Engineer: The target is glutathione transferase from Chenopodium quinoa: MANIVVWMEVKAHRFDPIATKLIHELLFTDFFGKEIDNAFVEENEAQLAKVLDVYKARLAMSKYLACKYFTLADLDHMPALQYLMRTKVKQLIDERPHVSAWCKDGLTRLAWEKVWALQEKRLKWLN

The starting nanobody, numbered sequentially like the target, is: EVQLVESGGGLVQAGGSLRLSCAASGFTIRDELTTWYRQAPGKEREWVAAIPLYDLTRYADSVKGRFTISRDNSKNTVYLQMNSLKPEDTAVYYCNVNELIGIDYDEDYWGQGTQVTVSS

Backbone model:
């Protein structure tokens, strides 16, 4: 329980500020008619790499961030990671095998949740 | 199965306000990119406001300071609060959701549109 809160705080204070900047710059700048600031991207990629190294060390010792089970501490990362995996930031995750495996597992769970919600509605229609 | 329903349009005097709603069903709008567009007669469709992941809202220059986009995840609905309306804001307003999360990411959904008419 305490580890879940700790890792949700790590997400909020270390991961999210950097992820926000990268997602915005890499995915939405073109949509708004602006050019990507590559120096800004490189700076935030370097900062993200430092955060991912902390995750790498933790995930080498534990399958999931907070404990041996998948928890909200893991799930809360996955929407941002799905956005980031659409960008060149994917390379930073892919080069860290334990982080990559954790990300793939979590994104599969997120996708399954959306499929399950669709199936529930379809079953409701059929009944 | 996926449905976006806009509402809240109508006729209003210049300087007035309207609140548009975009209610989603068949998928969850949490963390997806939702964009309001508008199309005036004889003009190309243009984006107006967007709310992506982390609720980092964006606005077209023509509406900045007057329009506010927001999201209520408990109602699976995105809103566009339009204040200080001008005759130039007269258009059909469309809600667009680009589903970026899940198995079928990059799906692009549109509502039917809602008419906003601003009289001088």

All structures and binding outcomes here are computed rather than measured.

What happens with the binder changes F27L and L33H in CDR1, together with I103R in CDR3?

Analyst: That mutant ranks lower than the starting design, which remains the template. Neither sequence settles into a reliable pose on the target, so there are no trustworthy contacts to explain the difference.

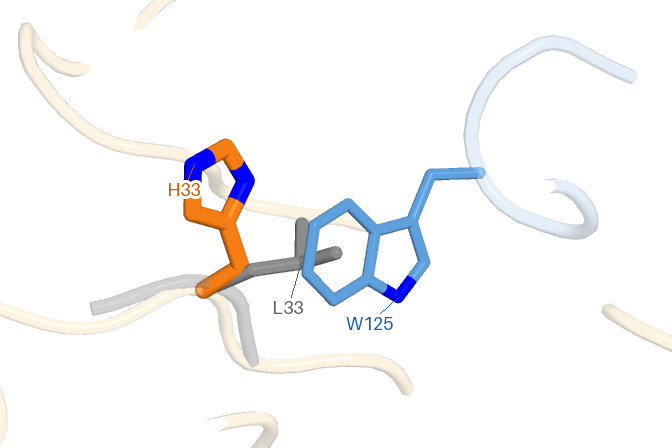
L33H near target W125, with the old binder laid onto the new pose, the old side chain in gray, the new one in orange and the target in blue. In every panel, a dashed line is a polar contact in that particular model; some don't hold up in repeat predictions, and the text doesn't count them.

Engineer: What about P52A, in CDR2?

Analyst: It is a far better predicted binder and becomes the template. A definite pose now emerges, with binder A52 resting against target Y83. Proline restricts the backbone and lacks an amide hydrogen, so alanine may let the loop fit the helical surface more easily. With no dependable earlier pose to compare, that is only an inference.

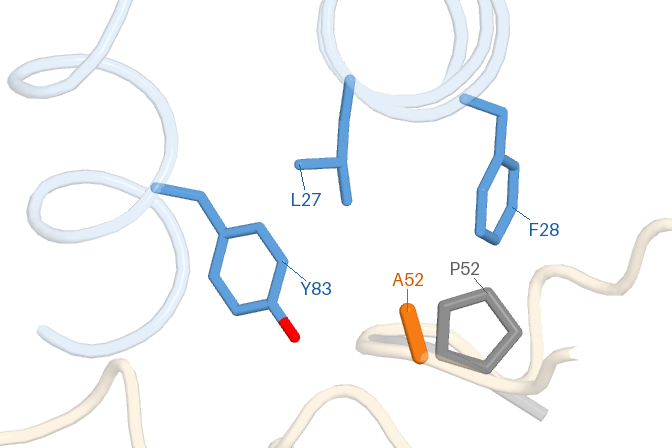
P52A beside target L27, F28 and Y83.

Engineer: And N98R, in CDR3?

Analyst: The mutant outperforms the template in silico, so R98 is carried forward. Binder N98 lies against target F31, whereas the arginine makes no lasting contact with the target. Elsewhere, binder L33 gains contact with target F28. The benefit may be indirect, but the contacts do not really explain it.

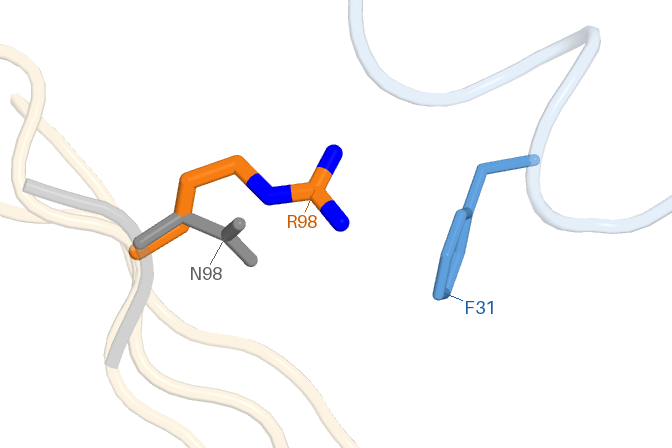
N98R with target F31.

Engineer: How does reversing a charge in CDR2 with R58E fare?

Analyst: It ranks higher and is the new template. Binder R58 hydrogen-bonds to target H24 and lies against H24, F28 and F32, but its positive charge sits close to target K34. Glutamate keeps the hydrogen bond and the F28 contact while forming a salt bridge with K34, which binder W47 now touches too. Turning repulsion into attraction plausibly outweighs the lost packing, including that of binder L33 against target F28.

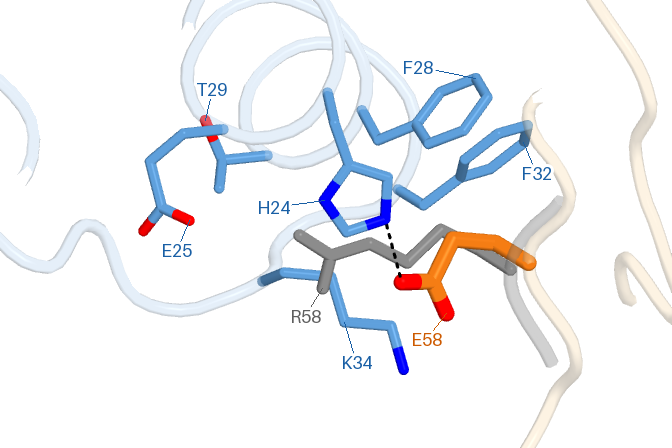
R58E among target H24, F28, F32 and K34.

Engineer: What does E99V do in CDR3?

Analyst: It ranks about level with the template, which keeps E99. The glutamate forms a salt bridge with target K114, while valine only grazes that lysine. Binder L100 gains a backbone hydrogen bond and packing with target Q82, but binder A52 and L53 lose contacts with target Y83. The gains and losses may roughly cancel.

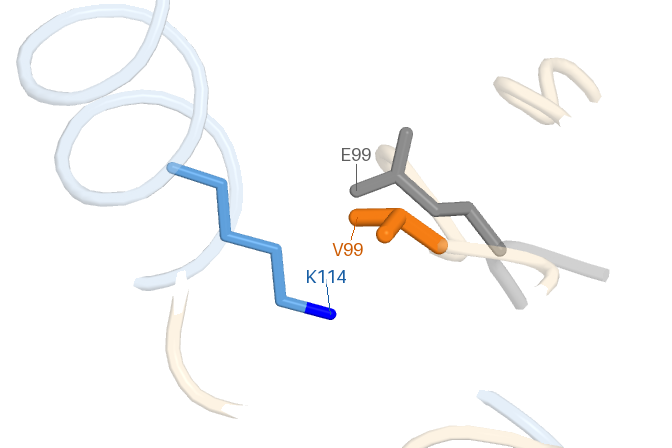
E99V next to target K114.

Engineer: And a longer hydrophobic side chain there, E99L?

Analyst: Predicted binding is again essentially unchanged, and the template stays. Leucine gives up the salt bridge and leans on target L118. The backbone of binder L100 trades its hydrogen bond to target R86 for bonds to Q82 and K114, and the same Y83 contacts disappear. The charge at binder position 99 appears dispensable.

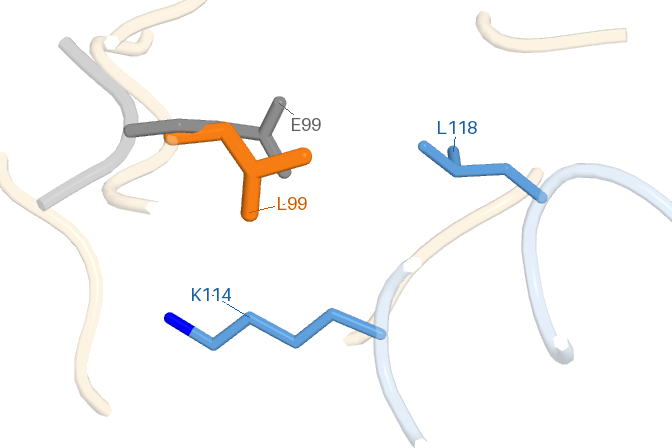
E99L with target K114 and L118.

Engineer: Suppose D31Y in CDR1, E58Y in CDR2 and L100A in CDR3 come together?

Analyst: The combination is a better predicted binder, and all three enter the template. Binder Y31 does what the aspartate did, touching target P79 and hydrogen-bonding to Y83 through its backbone. Binder Y58 gives up the salt bridge to target K34 but keeps the H24 hydrogen bond, and its ring lies against H24, F28, F31 and F32, an aromatic patch that should suit tyrosine.

Binder L100 touches target F31, Y83 and R86, with a backbone hydrogen bond to R86. The smaller alanine sits against Q82 and Y83, and its backbone bonds to K114 instead. This mutant alone cannot tell us which change deserves the credit.

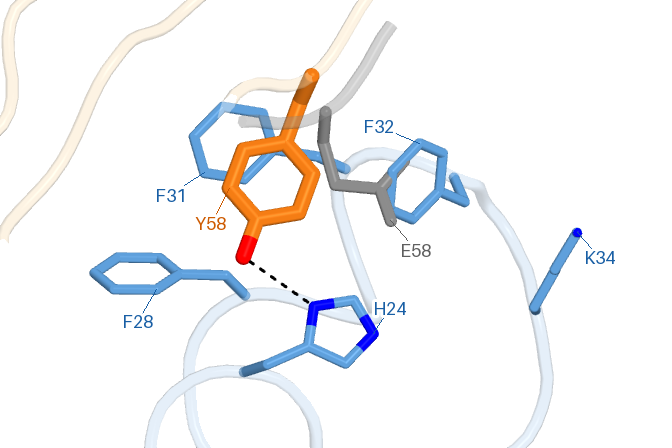
E58Y among target H24, F28, F31, F32 and K34.

Engineer: What comes of E32R, in CDR1?

Analyst: It underperforms by a wide margin in silico and is dropped. Binder E32 forms a salt bridge with target K114, whereas arginine brings a like charge and hardly reaches the lysine. Binder E99 and A100 also lose their contacts with K114, and A100 leaves target Q82. The salt bridge may help hold this whole part of the interface in place.

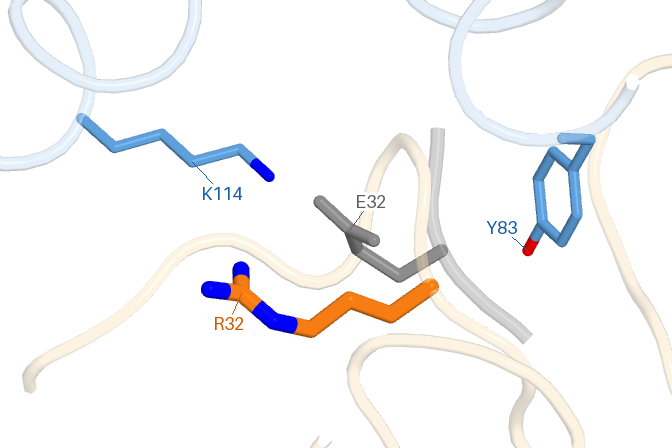
E32R near target Y83 and K114.

Engineer: What if position 100 alone goes back, with A100L?

Analyst: That gives a poorer predicted binder, so alanine stays. Leucine still touches target Y83 but loses Q82, and its backbone hydrogen bond moves from K114 to R86. Binder I103 also loses target M85. This isolates one of the three combined changes and shows that alanine is favored in this template, perhaps because leucine is too bulky for the loop to sit the same way.

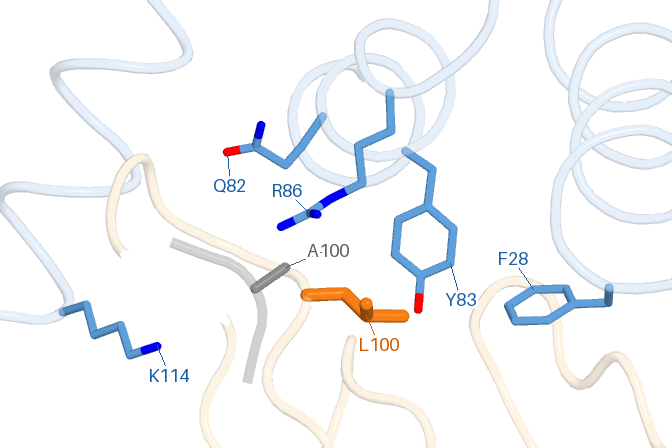
A100L with target Q82, Y83, R86 and K114.

Engineer: How does E99V behave on the current template?

Analyst: The two rank about the same, and E99 is retained. Here the glutamate rests against target K114 without a salt bridge, and valine makes only a glancing contact. Binder L56 picks up target F28 and binder Y109 picks up target L118, with no clear net benefit.

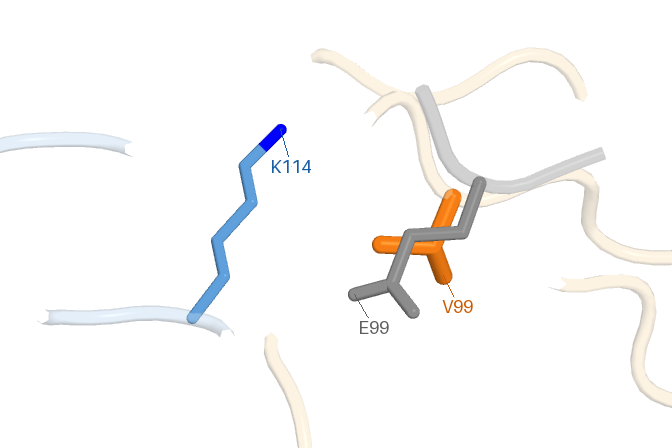
E99V beside target K114.

Engineer: And an uncharged residue at position 32, E32I?

Analyst: It ranks far lower, leaving the template as it is. Isoleucine loses the salt bridge to target K114 and only brushes Y83, while binder W47 and Y58 come away from target F31. Since a neutral replacement and a positive one both cost heavily, repulsion alone is an unlikely explanation. The acidic partner for K114 seems to be what matters.

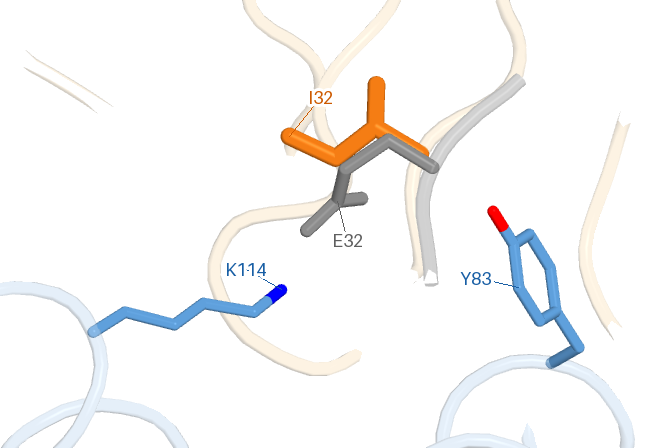
E32I near target Y83 and K114.

Engineer: What is the effect of Y58V?

Analyst: The mutant is a much poorer predicted binder, and tyrosine is kept. Valine still touches target F28, F31 and F32, but loses both the hydrogen bond and the packing with H24. Further away, binder A100 loses target Y83 and binder G102 loses its backbone bond to target Q82. Hydrophobic contact alone seems insufficient at position 58. Arginine, glutamate and tyrosine all have the reach and the polar tip to engage H24, which valine lacks.

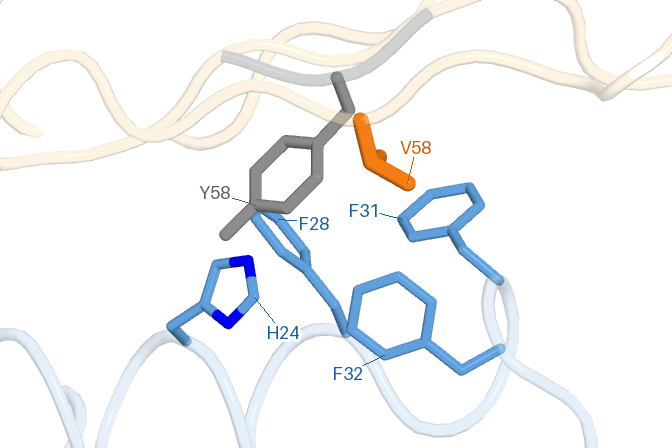
Y58V among target H24, F28, F31 and F32.

Engineer: How about A52P, Y58E and E99L together?

Analyst: They underperform the template in silico, and none is kept. Binder P52 touches target F28, as the alanine does in this template, and binder L99 touches target K114, as the glutamate does. Binder E58 keeps the H24 hydrogen bond and restores the K34 salt bridge, but lacks the tyrosine's contacts with target F28 and F31. E99L made little difference earlier, so the proline or the lost ring is the likelier cause, though this mutant cannot separate them.

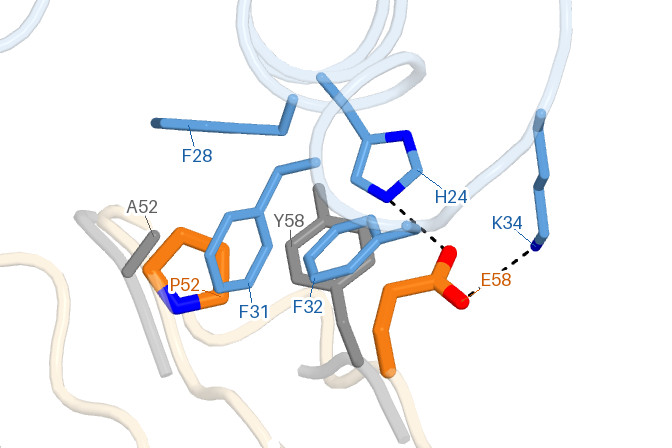
Y58E and A52P with target H24, F28, F31, F32 and K34.

Engineer: What about L33F in CDR1, with G102I and Y105R in CDR3?

Analyst: That mutant ranks much lower and is set aside. The pose shifts. Binder F33 keeps the leucine's contacts with target F28 and F31, adding F32 and a backbone hydrogen bond to Y83. However, the template's G102 bonds through its backbone to target Q82 and R86, and its Y105 backbone bonds to R86, while neither replacement holds a stable contact. Isoleucine may not fit where glycine does, and arginine may be unwelcome near R86, but no single change can be blamed.

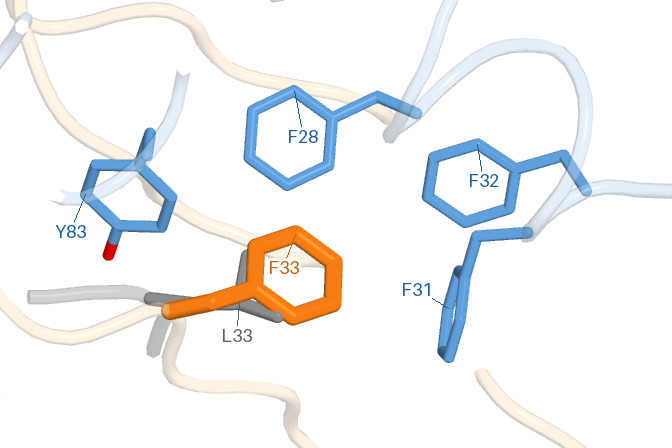
L33F with target F28, F31, F32 and Y83.

Engineer: What does removing the side chain with A100G do?

Analyst: It makes a poorer predicted binder, so A100 stays. Glycine loses the packing with target Q82 and Y83 and the backbone bond to K114, and only skims R86. Binder G102 and I103 also lose backbone bonds, to target Q82 and R86 respectively. With leucine also ranking lower, the position seems to suit a small side chain that fills the space and steadies the loop.

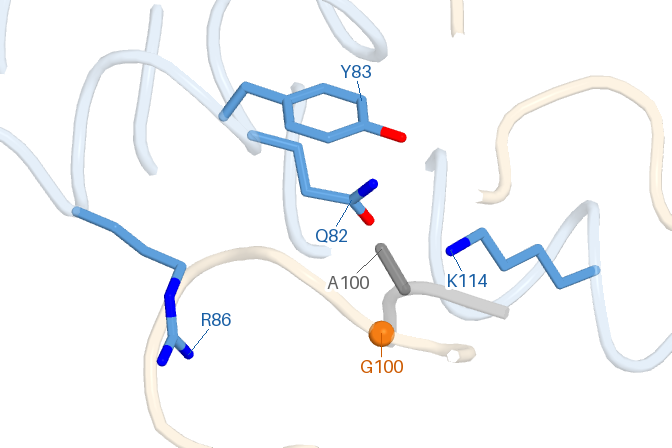
A100G with target Q82, Y83, R86 and K114.

Engineer: And L56N, in CDR2?

Analyst: It underperforms in silico and is not adopted. Binder L56 rests against target T20 and H24, whereas asparagine scarcely reaches T20. Nearby, binder Y54 loses target A19 and I23, and binder Y58 loses target F31. The nonpolar leucine probably helps seat CDR2 along this helix in a way that a polar amide cannot.

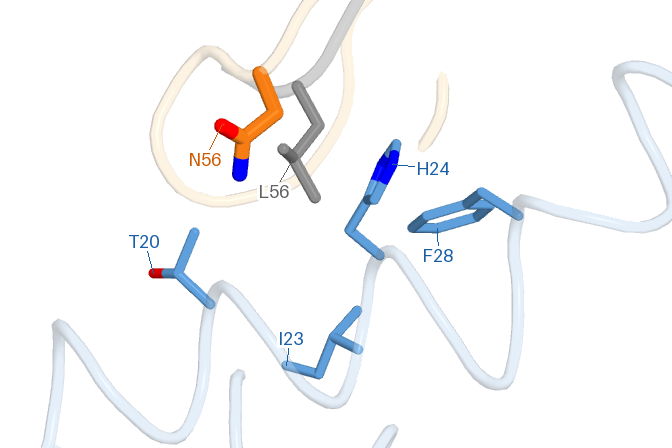
L56N beside target T20, I23, H24 and F28.

Engineer: How do Y31F, Y54F and Y58D fare together?

Analyst: The mutant ranks lower, and the template keeps its tyrosines. Binder F31 retains the contact with target P79 and the backbone bond to Y83. Binder F54 still lies against target D16, A19, T20, I23 and A80, but without a hydroxyl it loses the hydrogen bond to D16. Binder D58 forms a salt bridge with target K34 while giving up H24 and the phenylalanines, and the pose moves. The losses at positions 54 and 58 are plausible causes, but their shares are unknown.

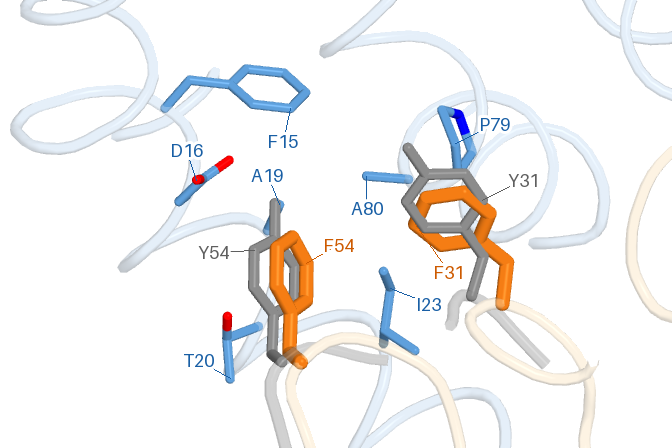
Y54F and Y31F with target D16, A19, T20, I23, P79 and A80.

Engineer: Which design comes out best overall?

Analyst: The template carrying D31Y, P52A, R58Y, N98R and L100A relative to the start. It is a far better predicted binder than the starting nanobody, and its interface is modelled with confidence: EVQLVESGGGLVQAGGSLRLSCAASGFTIRYELTTWYRQAPGKEREWVAAIALYDLTYYADSVKGRFTISRDNSKNTVYLQMNSLKPEDTAVYYCNVREAIGIDYDEDYWGQGTQVTVSS

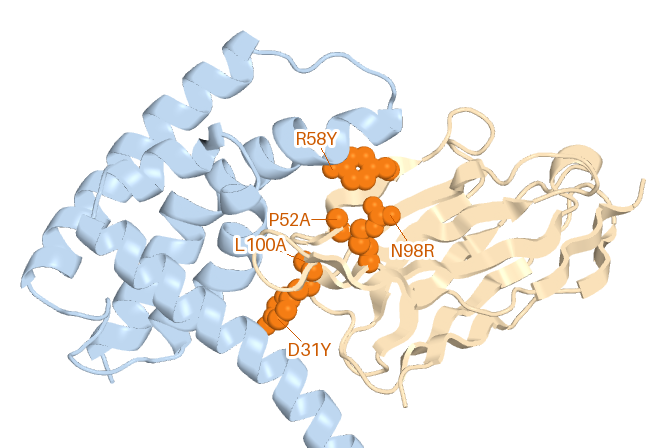
The whole final complex, with the target in pale blue, the binder in pale orange and the side chains that differ from the start as orange spheres.

Engineer: So what does this target want from a binder?

Analyst: The predictions most clearly favor an acidic residue at binder position 32 to pair with target K114, and tyrosine at 58 to hydrogen-bond to target H24 while covering F28, F31 and F32. They also favor alanine over proline at 52, leucine at 56 against target T20 and H24, and alanine at 100 against target Q82 and Y83. Arginine at 98 helps for unclear reasons, while 99 accepts glutamate, valine or leucine.

Other modelled contacts are not tested singly. Binder L33, W47 and A50 surround target F31, binder Y31 and L53 meet target P79 and Y83, and binder Y54 hydrogen-bonds to target D16. CDR3 holds target R86 through the backbones of G102, I103 and Y105 and a salt bridge from D106.

The predictions argue against losing the acid at 32, placing a positive charge or a short side chain at 58, making 56 polar, and either enlarging or removing the side chain at 100.